# Fitting an antibody Fv to an ArsR family regulator

A surface that mixes acidic, basic and nonpolar groups is a demanding partner, since a side chain that suits one patch may be repelled by the next. The site considered here, on an ArsR family transcriptional regulator from Halobacteria, poses this problem for an antibody Fv.

Target sequence: MSEEVAATSFEACLEALGHVERRRLLLSLLNGTSDEDRAVTLDQLDSDAEDETLKLSMHHVHLPKLEESGFIDANRQEHFVTRGPRFNEIQPLLELLDNNRGQLPDGWV

Starting Fv: VH: QITLKESGPTLVKPTQTLTLTCTVSGFSLTFYRVHWIRQPPGKALEWLGVIAPKGVTGYNAAFMSRLTITKDNSKNQVVLTMNNMDPVDTATYYCARDDLIPVAFDYWGQGTLVTVSS VL: DIQMTQSPSSLSASVGDRVTITCKASQDVRDAVAWYQQKPGKAPKLLIYDASNRHTGVPDRFSGSGYGTDFTFTISSLQPEDIATYFCQQNRYQPWTFGQGTKLEIK

All structures and substitution effects described here are computed predictions, not measurements. Binder residues are marked HC (heavy chain) or LC (light chain), unmarked residues belong to the target, and numbering is sequential along each chain.

The starting design is the first lead. Its HC R33 pairs with target D73, its second heavy-chain loop covers P85, and LC D31 and LC D50 pair with R38.

## HC K54G and HC I101P

Combining HC K54G with HC I101P makes the modelled interaction much weaker. In the lead, HC K54 rests against E67, and HC I101 against D35, A39 and F80. The mutant cannot be placed reliably. Lost packing or altered loop geometry could be responsible, since glycine loosens a backbone and proline restricts it.

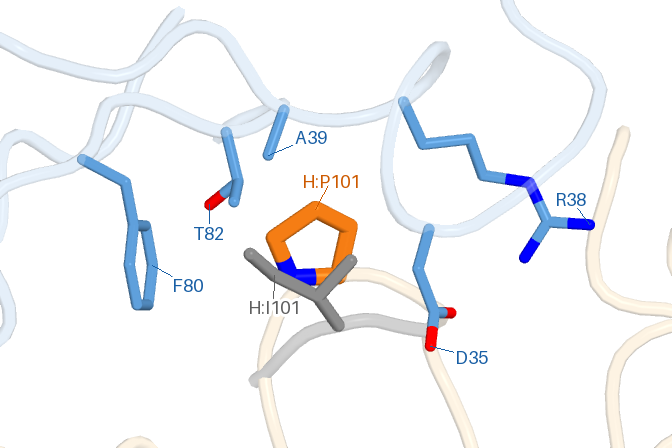
HC I101P overlaid on the earlier pose near target D35, A39 and F80, with the old side chain gray, the new one orange and target residues blue. Each close-up shows one of several predicted models, with close polar atoms joined by dashes; only those that persist from model to model count as bonds in the text.

## HC A52K and HC L100D

With HC A52K and HC L100D, predicted binding falls sharply. The original side chains lie against P85 and F80, respectively. No dependable binding geometry emerges, perhaps because both substitutions bring charge to nonpolar contacts.

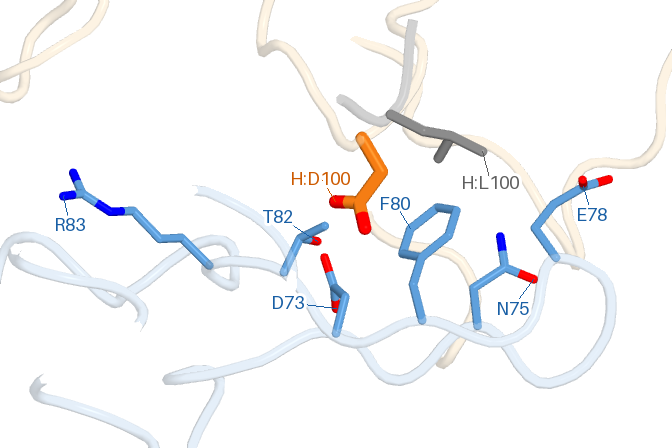
HC L100D overlaid on the earlier pose near target N75, E78 and F80.

## HC V103Y and LC A32E

HC V103Y and LC A32E strengthen the modelled interaction, and this mutant becomes the current lead. Both original residues only graze R38. The tyrosine now hydrogen-bonds to the backbone of R83 and G84, while the glutamate forms salt bridges with R38 and R83. Either gain may outweigh the packing that HC I101 loses at A39 and F80.

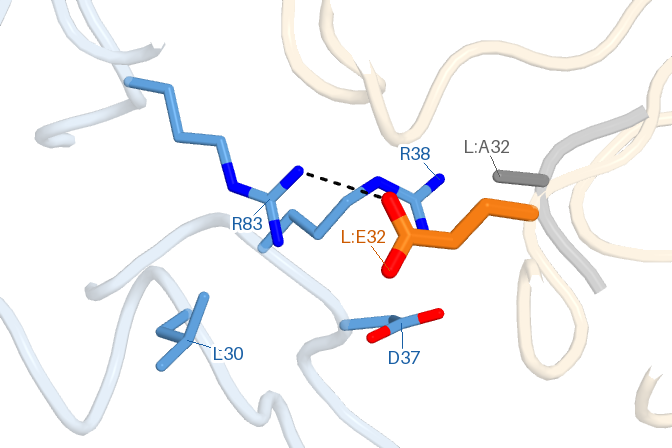
LC A32E beside target R38 and R83.

## HC R33Y and LC D50A

The modelled interaction becomes far weaker with HC R33Y and LC D50A. In the current lead, HC R33 pairs with D73 and hydrogen-bonds to T82 and the R83 backbone, while LC D50 pairs with R38. Neither replacement can form a salt bridge, which may explain why the mutant's placement is uncertain.

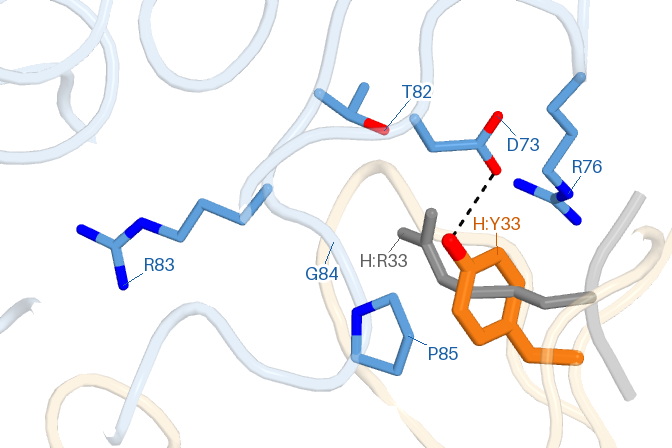
HC R33Y near target D73, R76, T82 and R83.

## HC R33Y and LC E32D

Pairing HC R33Y with LC E32D also greatly weakens predicted binding, leaving no trustworthy pose. Aspartate keeps the charge facing R38 and R83 but shortens its reach. Suspicion falls on the repeated loss of the arginine opposite D73, although that substitution is never tested alone.

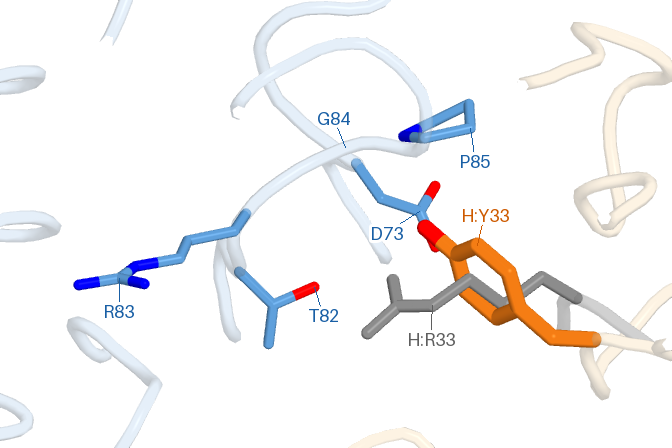
HC R33Y near target D73, G84 and P85.

## HC L100E and HC Y103T

HC L100E with HC Y103T leaves the modelled interaction essentially unchanged, so the current lead stays. The leucine's packing against A39 and F80 disappears, as do the tyrosine's hydrogen bonds to the target backbone. A new salt bridge between HC K54 and E67 may compensate.

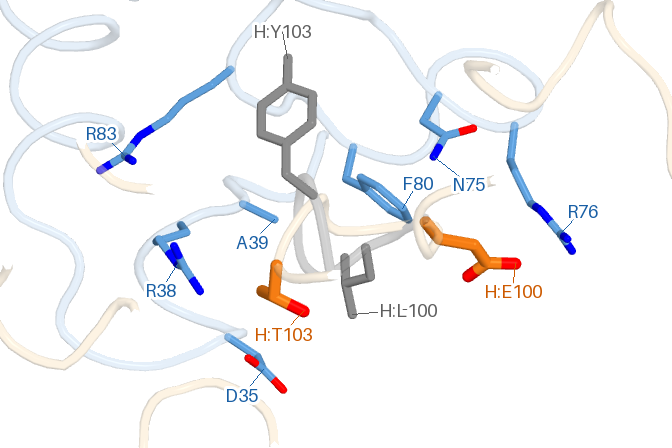
HC L100E and HC Y103T among target R38, N75, F80 and R83.

## HC R33K and LC R92W

The mutant carrying HC R33K and LC R92W has a weaker modelled interaction. Lysine keeps the D73 salt bridge but loses the hydrogen bonds to T82 and R83, suggesting that arginine supplies more than charge. Tryptophan lies against L30, R83 and Q91, but trades the E95 salt bridge for a hydrogen bond. The Fv also shifts on the target.

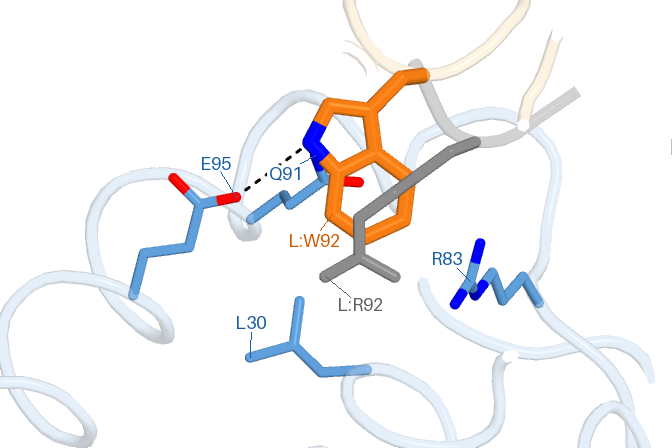
LC R92W among target L30, R83, Q91 and E95.

## HC R33S and LC R92S

Predicted binding drops steeply with HC R33S and LC R92S. Serine is short and neutral, so it cannot reproduce the arginines' salt bridges to D73 and E95. Their loss plausibly explains the absence of a well-defined complex.

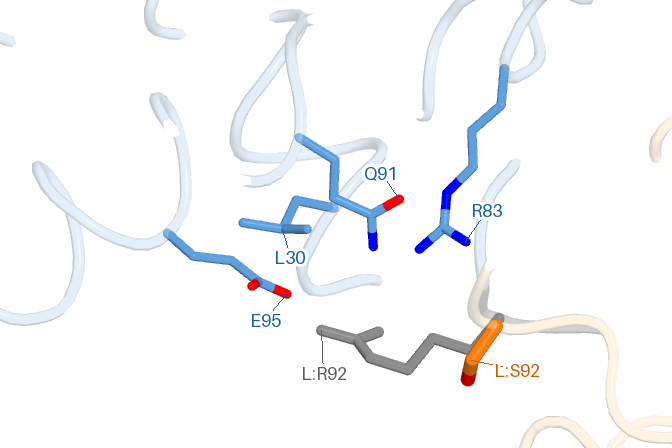
LC R92S overlaid on the earlier pose near target Q91 and E95.

## HC A52G and LC D31N

HC A52G and LC D31N give a stronger modelled interaction, and both are carried forward. Glycine retains little of alanine's contact with P85, and asparagine gives up a salt bridge to R38. Meanwhile, HC P102 exchanges packing against R38 for R83. These contacts do not readily explain the gain.

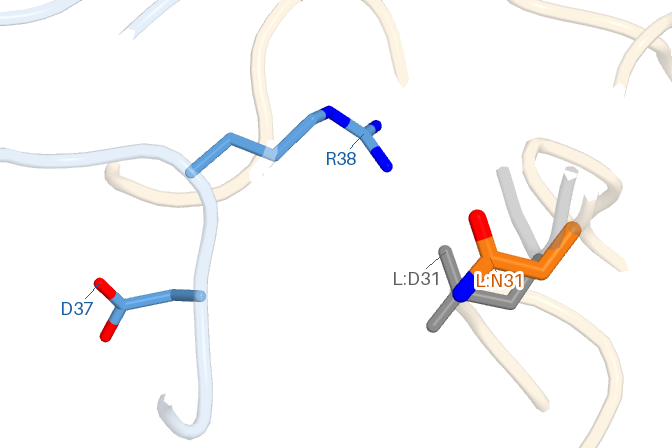
LC D31N beside target D37 and R38.

## HC F31H and HC Y103V

Introducing HC F31H and HC Y103V weakens the modelled interaction. Histidine preserves the backbone hydrogen bond to N75 and the contact with Q77, but loses packing against N75. Valine, lacking tyrosine's reach and hydroxyl, loses the bond to the G84 backbone. Either loss could matter.

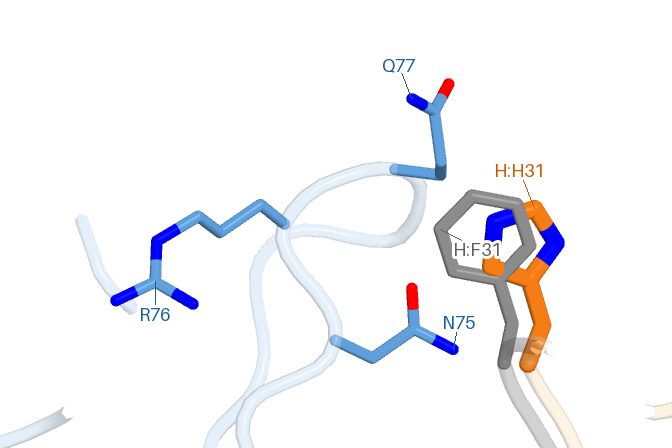
HC F31H beside target N75, R76 and Q77.

## HC L100N and LC Y49T

Predicted binding grows stronger with HC L100N and LC Y49T, making this mutant the current lead. Asparagine sits against F80 as leucine did, and framework position LC 49 has no persistent target contact with either side chain. The contacts leave the improvement unexplained.

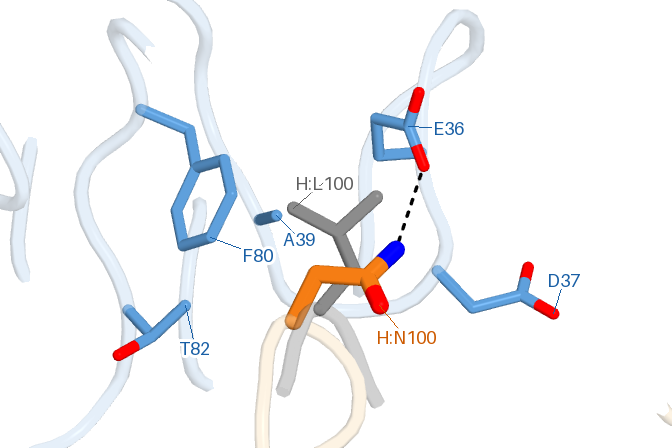
HC L100N near target A39, F80 and T82.

## HC F31R and LC E32Y

HC F31R together with LC E32Y makes the modelled interaction far weaker. Arginine hydrogen-bonds to Q77 but lets go of N75. Tyrosine contacts D37 and R38 but cannot replace glutamate's salt bridges to R38 and R83. The Fv changes position and loses packing around P85, so the new contacts appear to be poor compensation.

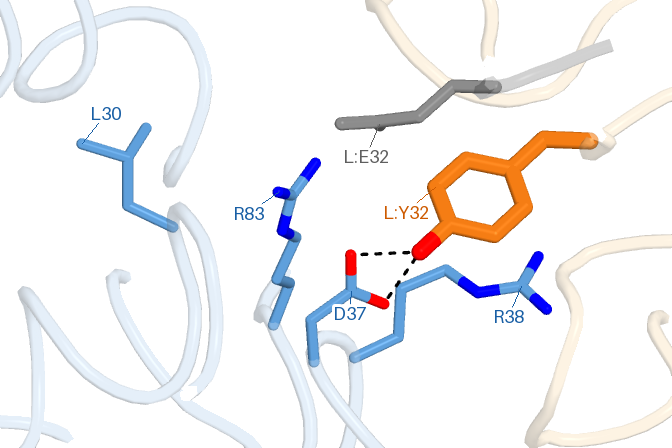
LC E32Y beside target D37, R38 and R83.

## HC F31L and LC Y93L

A weaker modelled interaction follows from HC F31L and LC Y93L. HC L31 still touches N75 and Q77 but lacks the backbone hydrogen bond. LC L93 merely brushes N88, giving up tyrosine's packing against Q91 and E95 and its hydrogen bond to E95. Hydrophobicity alone seems insufficient at one or both positions.

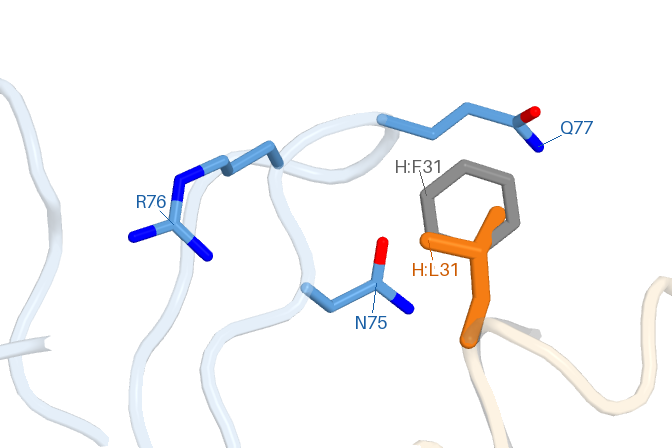
HC F31L beside target N75, R76 and Q77.

## HC K54G and HC V56T

HC K54G and HC V56T weaken predicted binding severely. The lysine has only marginal contact with E67 in the current lead, and glycine makes no lasting contact. Threonine keeps valine's contacts with G70 and R86 but loses P85. Its hydroxyl may suit that nonpolar ring poorly, or glycine may loosen the loop.

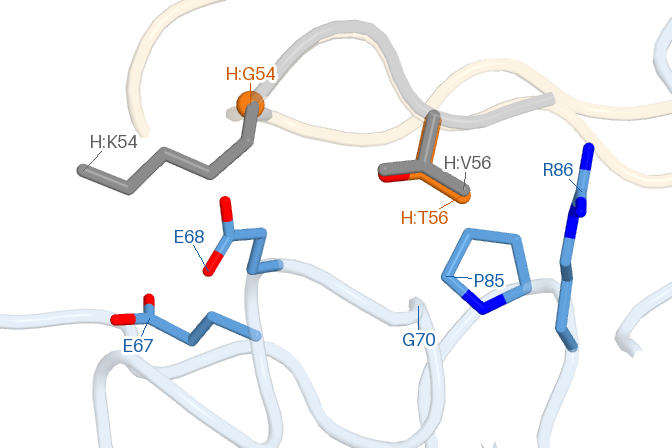
HC V56T and HC K54G near target E67, G70, P85 and R86.

## HC N100P and LC E32A

With HC N100P and LC E32A, the modelled interaction gets weaker. Proline maintains the F80 contact, whereas alanine forfeits the salt bridges to R38 and R83. Packing at P85 and R83 also diminishes. The missing charge is a likely cause, though proline may contribute.

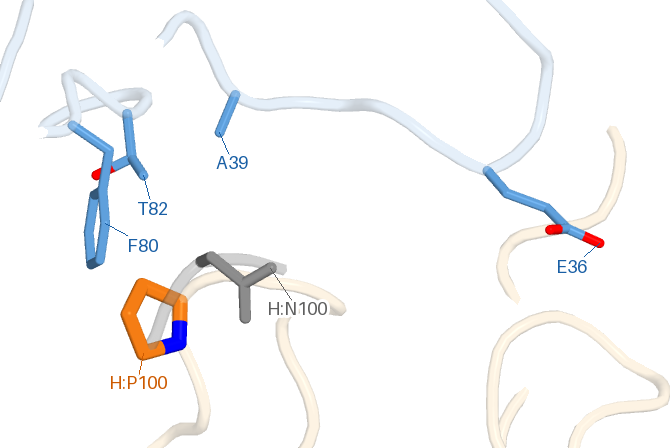
HC N100P near target A39, F80 and T82.

## HC P102N and LC R92Y

HC P102N and LC R92Y produce a much weaker modelled interaction. Asparagine loses proline's packing against R38 and R83. At LC 92, a backbone hydrogen bond moves from Q91 to R83, and the E95 salt bridge disappears. Both loop shape and charge pairing may suffer.

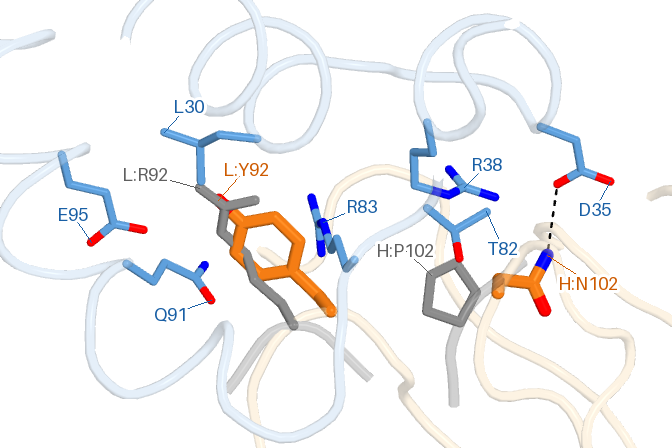
LC R92Y and HC P102N among target R38, R83, Q91 and E95.

## The final design and what the site favors

The best design is the lead established by HC L100N and LC Y49T, which also carries HC A52G, HC V103Y, LC D31N and LC A32E. Its modelled interaction is far stronger than that of the starting Fv, and its interface is predicted with confidence.

Final Fv: VH: QITLKESGPTLVKPTQTLTLTCTVSGFSLTFYRVHWIRQPPGKALEWLGVIGPKGVTGYNAAFMSRLTITKDNSKNQVVLTMNNMDPVDTATYYCARDDNIPYAFDYWGQGTLVTVSS VL: DIQMTQSPSSLSASVGDRVTITCKASQDVRNEVAWYQQKPGKAPKLLITDASNRHTGVPDRFSGSGYGTDFTFTISSLQPEDIATYFCQQNRYQPWTFGQGTKLEIK

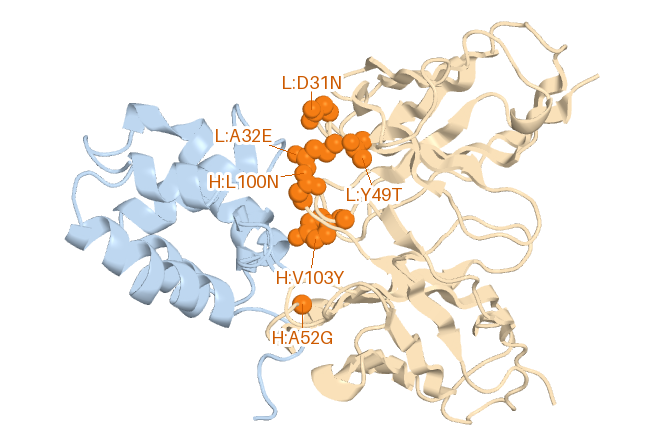
The final complex, with the target pale blue, the binder pale orange and side chains that differ from the start shown as orange spheres.

The predictions favor long, locally matched charges: arginine at HC 33 for D73 and nearby hydrogen-bond partners, glutamate at LC 32 for R38 and R83, and arginine at LC 92 for E95. Around these, they favor HC F31 against N75 and Q77, HC V56 against P85, HC P102 against the target arginines, and LC Y93 beside Q91 and E95. Tyrosine at HC 103 reaches the target backbone, although one mutant does about as well without it, and HC 100 can accept a polar residue.

The predictions disfavor shortening or neutralizing the three central charged residues, replacing the contacting aromatics with leucine, and placing glycine at HC 54. Because the substitutions come in pairs, each preference for a single position remains an inference.